The target was acylphosphatase from Drosophila.

Target sequence: MASVFACEFEVFGKVQGVYFRRHAEIKAKTLGLRGWCMNTASGTVRGYIEGPRVEVNLMKEWLKTTGSPSSNVQKAVFSTDHEKRDYAFKNFQILPDMHKDSHHQHHHRNQHHHQQTSHREKTKRH

Starting binder sequence: SLEESFLKMARVLLALQDRYKKITGGDLEKMIKLSKRKLKIEEKYYPYMQKLDEEELKKRIKEAKSEEDVEDFLDDLEEELKSA

Predicted complex (target, then binder):
Amino acid sequence: MASVFACEFEVFGKVQGVYFRRHAEIKAKTLGLRGWCMNTASGTVRGYIEGPRVEVNLMKEWLKTTGSPSSNVQKAVFSTDHEKRDYAFKNFQILPDMHKDSHHQHHHRNQHHHQQTSHREKTKRH
Amino acid sequence: SLEESFLKMARVLLALQDRYKKITGGDLEKMIKLSKRKLKIEEKYYPYMQKLDEEELKKRIKEAKSEEDVEDFLDDLEEELKSA
Repeated sequence: MASVFACEFEVFGKVQGVYFRRHAEIKAKTLGLRGWCMNTASGTVRGYIEGPRVEVNLMKEWLKTTGSPSSNVQKAVFSTDHEKRDYAFKNFQILPDMHKDSHHQHHHRNQHHHQQTSHREKTKRH
Repeated sequence: SLEESFLKMARVLLALQDRYKKITGGDLEKMIKLSKRKLKIEEKYYPYMQKLDEEELKKRIKEAKSEEDVEDFLDDLEEELKSA
């Protein structure tokens, strides 16, 4: 019975604005891995991969040693690999920044924050 | 759900990371050390985040002024999650 292995990661270095997430998506999908990645406000790329042990390890090596052509990986931090019975995700996705409210006018317009920005309709992706 | 708990944990730990960057000036070695610890906590405890108040945690994070304050926050968070 094949096991699903999972690992969280965070990559430091010149990893934003260099197509790192796009290359990670392509690599993960080629290896048959599921999960996600995203840019953080701190200048890193965070993510999660799950799949067969060998392919998870290949992805970890790519994240740590290679990255995208224009990137410069200084360090990749990984959680302990853990074995799972089932996949948690259906594919591999690039997620939007977690510090961005999904709709600053809707449900993250909480009353404790003076979040009425004069710059509306900024199109933010990736 | 487990996804909601995961995302809640991720938001809290990203806020902590932002605060820590301001405190340390973004020192790479210190940011890597924080990353190692926060990923371990997230992986182990994210299912238990639903019982904690995200906004209160973020408020405590904003009050941190030192590296020690950040370490104390993580110690407290881990203890709260263990008792959930």

All structures and effects described here were computed predictions, and none was confirmed by experiment.

The first variant carried Glu42→Phe/Glu55→Arg. Binder Glu42, on helix 2, formed a salt bridge with target Arg46 and lay against the like-charged target Glu8, while binder Glu55, on helix 3, had no lasting contact. With both mutations, the binder appeared in the prediction to bind far less tightly. It had no reliable placement on the target, and neither mutation could be blamed alone.

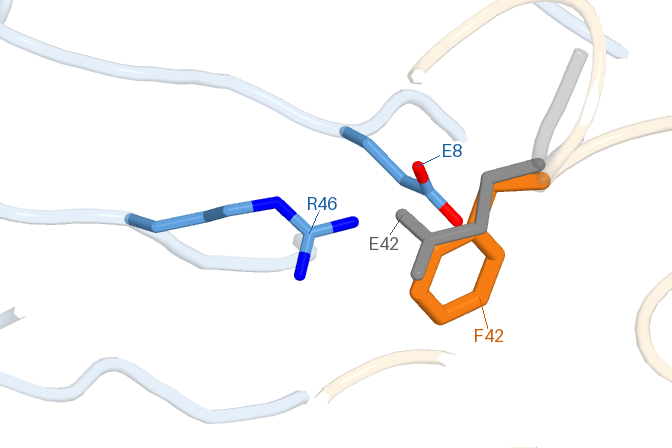
Glu42→Phe near target Glu8 and Arg46, with the old side chain gray, the new one orange and target residues blue. These views use one predicted model apiece and draw its polar contacts as dashes; a bond that most other predictions lack is treated as absent in the text.

Glu42→Arg alone reversed the charge facing target Arg46. Compared with the parent sequence, still the starting binder, this variant showed a large loss of predicted affinity. No dependable complex emerged, plausibly because repulsion had replaced the salt bridge.

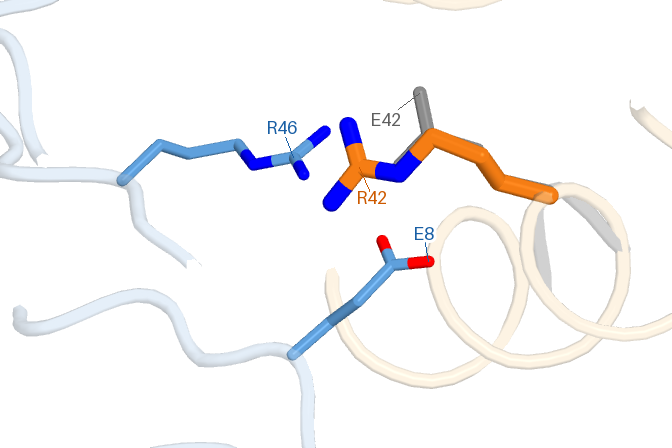
Glu42→Arg, overlaid on the earlier pose, near target Glu8 and Arg46.

Glu42→Met put a flexible, neutral side chain beside target Glu8 and Arg46. The binder was expected to bind far less tightly. Its placement was again uncertain, suggesting that losing the negative charge was costly even without added repulsion.

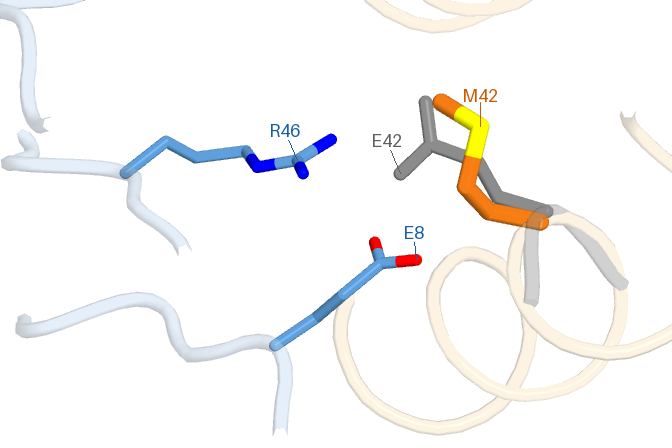
Glu42→Met, overlaid on the earlier pose, near target Glu8 and Arg46.

Phe6→Gln replaced a helix 1 ring that rested on target Glu8 and Trp36. The modelled binder appeared to bind more tightly and became the parent sequence. Gln6 hydrogen-bonded to target Trp36 and touched Tyr48 and Phe89. Binder Leu7 moved from target Met98 to Trp36 and Phe89, and binder Ala10 also met Trp36, so removing the ring may have let the helix settle against this aromatic patch.

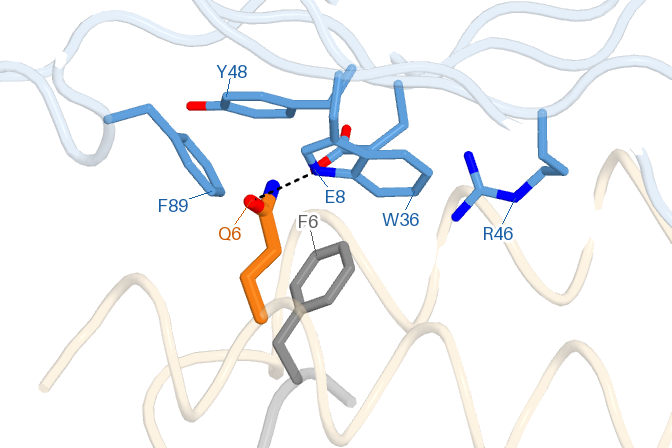
Phe6→Gln among target Glu8, Trp36, Tyr48 and Phe89.

Ala10→Trp enlarged the small residue now touching target Trp36. Relative to the parent sequence, predicted affinity fell sharply. No convincing bound arrangement remained, probably because an indole could not fit where a methyl group had sat.

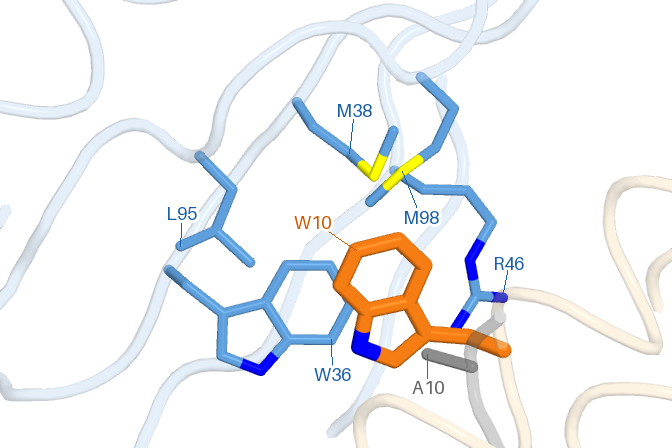
Ala10→Trp near target Trp36, Met38 and Leu95.

Leu14→Asn made a helix 1 residue lying against target Thr40 polar. The binder was expected to bind much more weakly. It could not be placed reliably, perhaps because burying an amide sacrifices its hydrogen bonds to water.

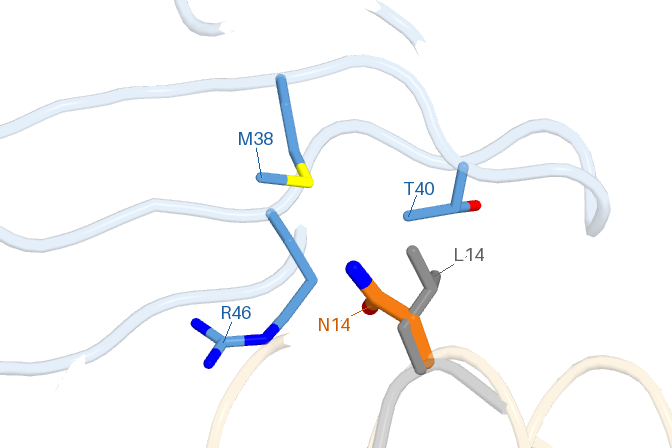
Leu14→Asn, overlaid on the earlier pose, near target Met38, Thr40 and Arg46.

Glu42→Leu exchanged the partner of target Arg46 for a branched hydrocarbon. In the prediction, the binder appeared to bind less tightly. Leu42 still touched target Glu8, but the salt bridge vanished and binder Leu39 lost contact with Arg46, again pointing to the value of the charge. The parent differed from that of the earlier position 42 variants, so the milder loss could not be credited to leucine alone.

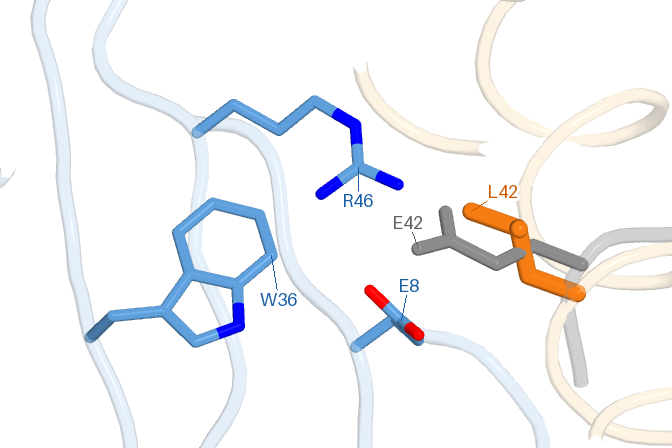
Glu42→Leu near target Glu8, Trp36 and Arg46.

Lys36→Trp replaced a helix 2 residue that lay on target Val77, close to the like-charged Lys75. Against the parent sequence, the variant showed a large drop in computed affinity. Its position on the target was unresolved, and the ring's bulk may have outweighed any relief from repulsion.

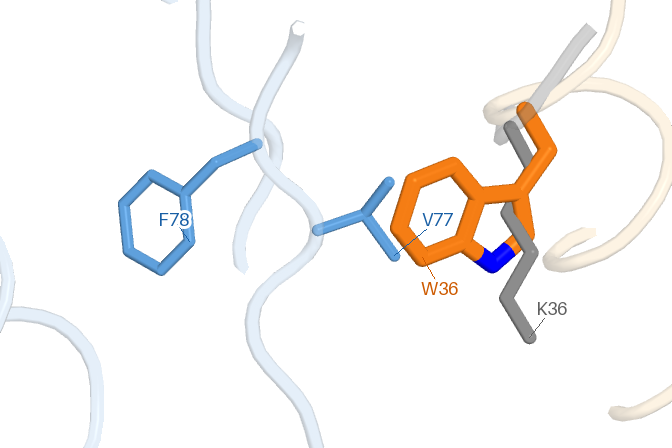
Lys36→Trp beside target Val77 and Phe78.

Gln17→Tyr changed a helix 1 residue that hydrogen-bonded to target Glu10, Ser42 and Thr44. Binding was expected to be far weaker. No trustworthy complex formed, probably because a large, rigid phenol could not reproduce the amide's hydrogen bonds.

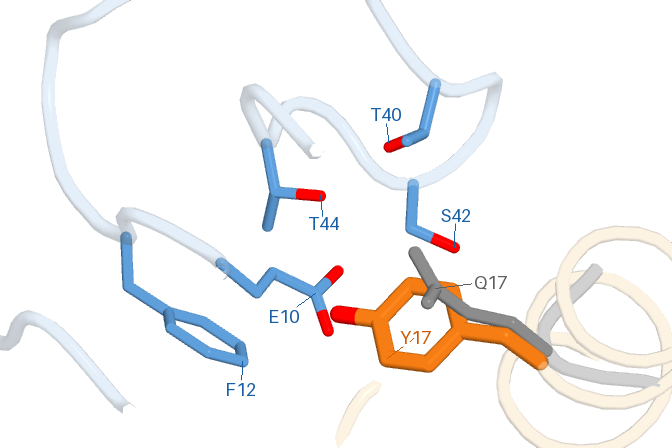
Gln17→Tyr, overlaid on the earlier pose, near target Glu10, Ser42 and Thr44.

Glu3→Ser shortened a residue touching target Phe89 near the start of helix 1. The modelled binder appeared to bind far more tightly, and this variant became the parent sequence. Ser3 touched both target Ala88 and Phe89, while binder Lys21 lost a hydrogen bond to the backbone of target Ala41. A small, neutral residue may have suited this nonpolar spot, though the contacts hardly explained so large a gain.

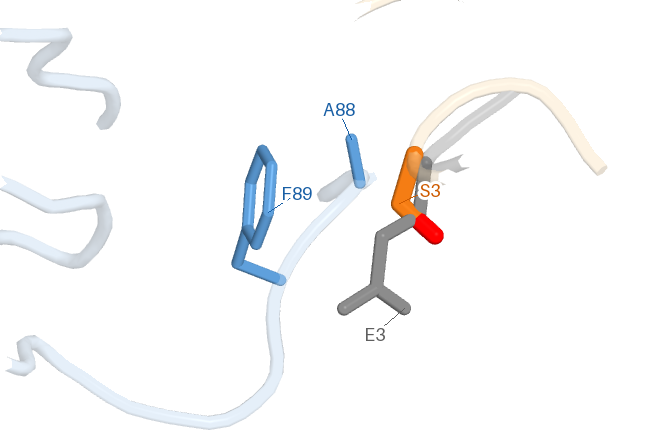
Glu3→Ser beside target Ala88 and Phe89.

Leu39→Asn altered a helix 2 residue nestled among target Glu8, Phe9, Arg46, Val77, Phe78 and Ser79. Compared with the parent sequence, the variant showed a steep loss of predicted affinity. It found no reliable seat, consistent with this well-surrounded site needing a hydrophobic side chain.

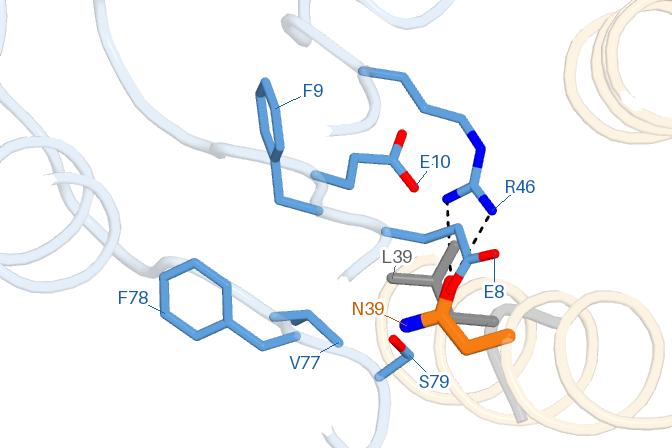
Leu39→Asn among target Phe9, Arg46, Val77 and Phe78.

Leu7→Trp/Leu14→His changed two helix 1 leucines, the first touching target Trp36 and Phe89, the second target Thr40 and Arg46. The binder was expected to bind far less tightly. The complex was too uncertain to interpret, and bulk at position 7, polarity at position 14 or both could have been responsible.

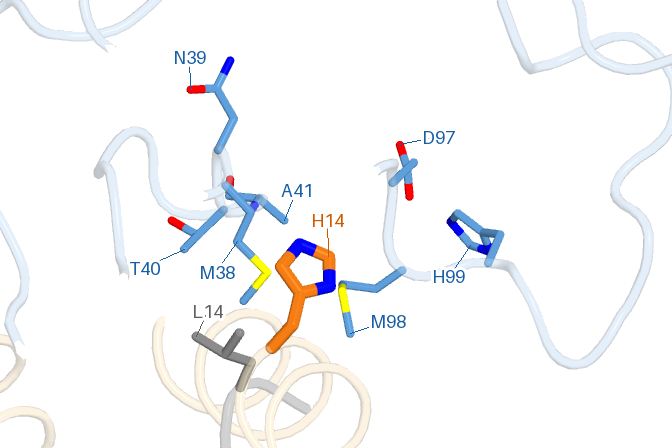
Leu14→His near target Met38, Thr40 and Met98.

Leu14→Ala/Ala15→Gln trimmed the leucine on target Thr40 and Arg46 and changed a neighbour with no persistent contact. The binder appeared to bind less tightly in the prediction. Ala14 only grazed target Met38, and Gln15 stayed off the interface. Lost packing at position 14 was the likelier cause, although neither mutation was tested alone.

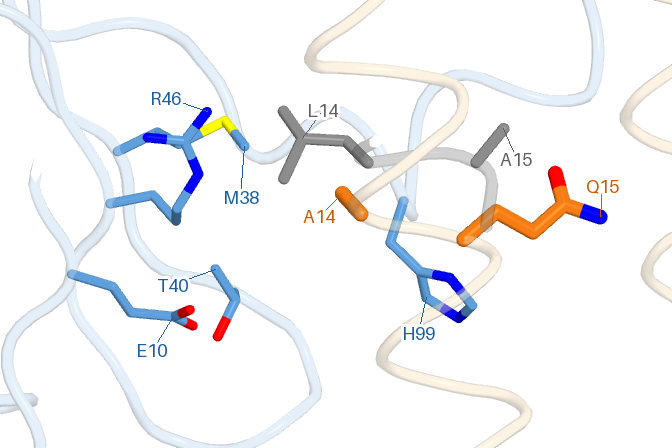
Leu14→Ala/Ala15→Gln near target Met38, Thr40 and Arg46.

Ile32→Glu placed a charge where helix 2 leaned on target Phe12 and Lys75. Relative to the parent sequence, the variant lost predicted affinity. Glu32 formed a salt bridge with Lys75 but no longer touched Phe12, suggesting that the ion pair did not repay the lost hydrophobic contact.

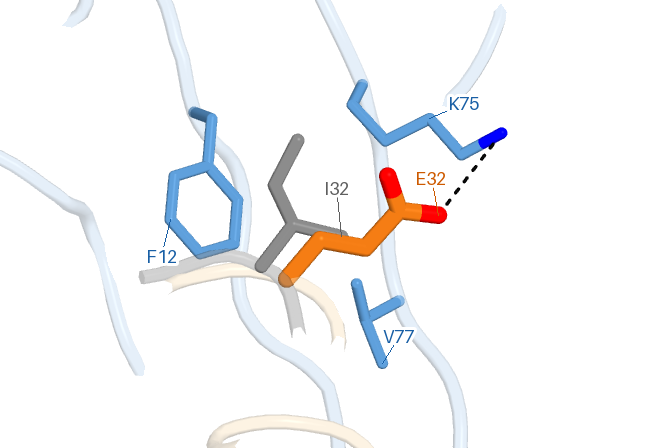
Ile32→Glu near target Phe12, Lys75 and Val77.

Gln6→Ile removed the amide that hydrogen-bonded to target Trp36 and rested on Tyr48 and Phe89. The binder was expected to bind more tightly, and the mutation joined the parent sequence. Ile6 kept the Tyr48 and Phe89 contacts, and new ones included binder Leu2 on target Ala88 and binder Tyr46 on target His82. The hydrogen bond thus seemed dispensable, and both glutamine and isoleucine may simply have fitted better than phenylalanine, with isoleucine adding hydrophobicity.

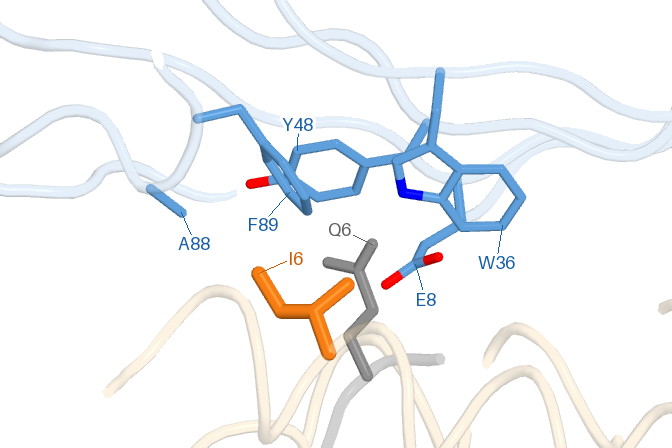
Gln6→Ile among target Trp36, Tyr48 and Phe89.

Gln17→His put an imidazole in place of the amide bonded to target Glu10 and Ser42. The modelled binder appeared to bind far less tightly. His17 kept the hydrogen bond to Ser42 but lost that to Glu10. As with tyrosine, a ring probably could not match glutamine's reach and geometry.

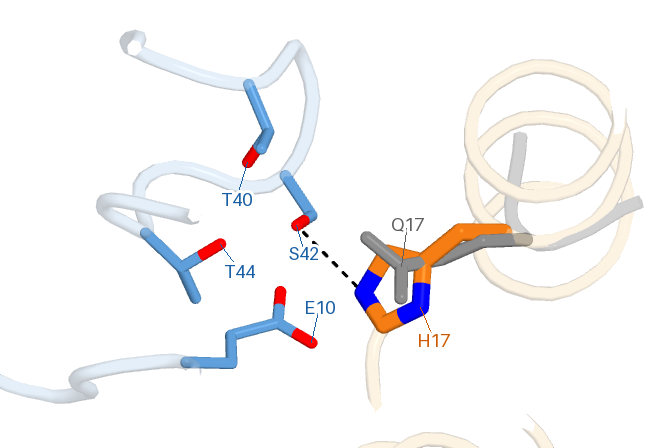
Gln17→His near target Glu10, Ser42 and Thr44.

Leu7→Ile/Gln50→Lys reshaped a residue lying on target Trp36 and Phe89 and changed a binder loop residue with no stable contact. Compared with the parent sequence, the variant gained predicted affinity, and both mutations were kept. Ile7 additionally reached target Leu95, binder Tyr46 hydrogen-bonded to target His82, and binder Glu42 no longer lay against target Glu8. Lys50 made no lasting contact, so Ile7 was the likelier contributor, but the two were never separated.

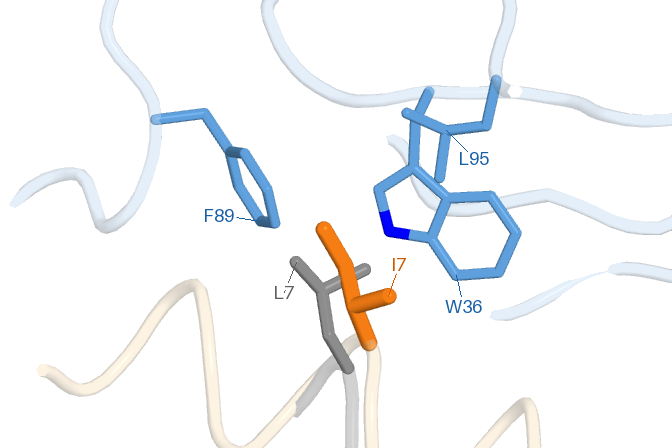
Leu7→Ile among target Trp36, Phe89 and Leu95.

That variant was the best overall. It carried Glu3→Ser/Phe6→Ile/Leu7→Ile/Gln50→Lys, had a confidently modelled interface, and was predicted to bind far more tightly than the starting binder.

Final binder sequence: SLSESIIKMARVLLALQDRYKKITGGDLEKMIKLSKRKLKIEEKYYPYMKKLDEEELKKRIKEAKSEEDVEDFLDDLEEELKSA

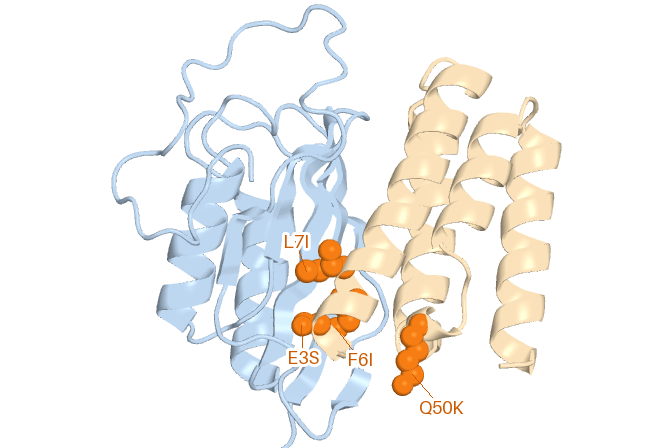
The final complex, with the target pale blue, the binder pale orange and side chains that differ from the start as orange spheres.

Taken together, the predictions favored two binder helices laid across the target's strands and neighbouring loops. Every gain involved the start of helix 1, facing target Trp36, Tyr48, Ala88 and Phe89. There the binder did best with a small, neutral residue at position 3, branched aliphatic residues at 6 and 7, and alanine at 10. The predictions also favored substantial hydrophobic side chains at binder position 14 against target Met38 and Thr40, at 32 against target Phe12, and at 39 against target Phe9 and Val77. The polar pairs worth preserving were binder Gln17 with target Glu10 and binder Glu42 with target Arg46.

The binder changes to avoid were bulky rings at positions 10, 17 and 36, polar replacements at 14, 32 and 39, and loss of the negative charge at 42. Shrinking position 14 was probably unfavorable as well.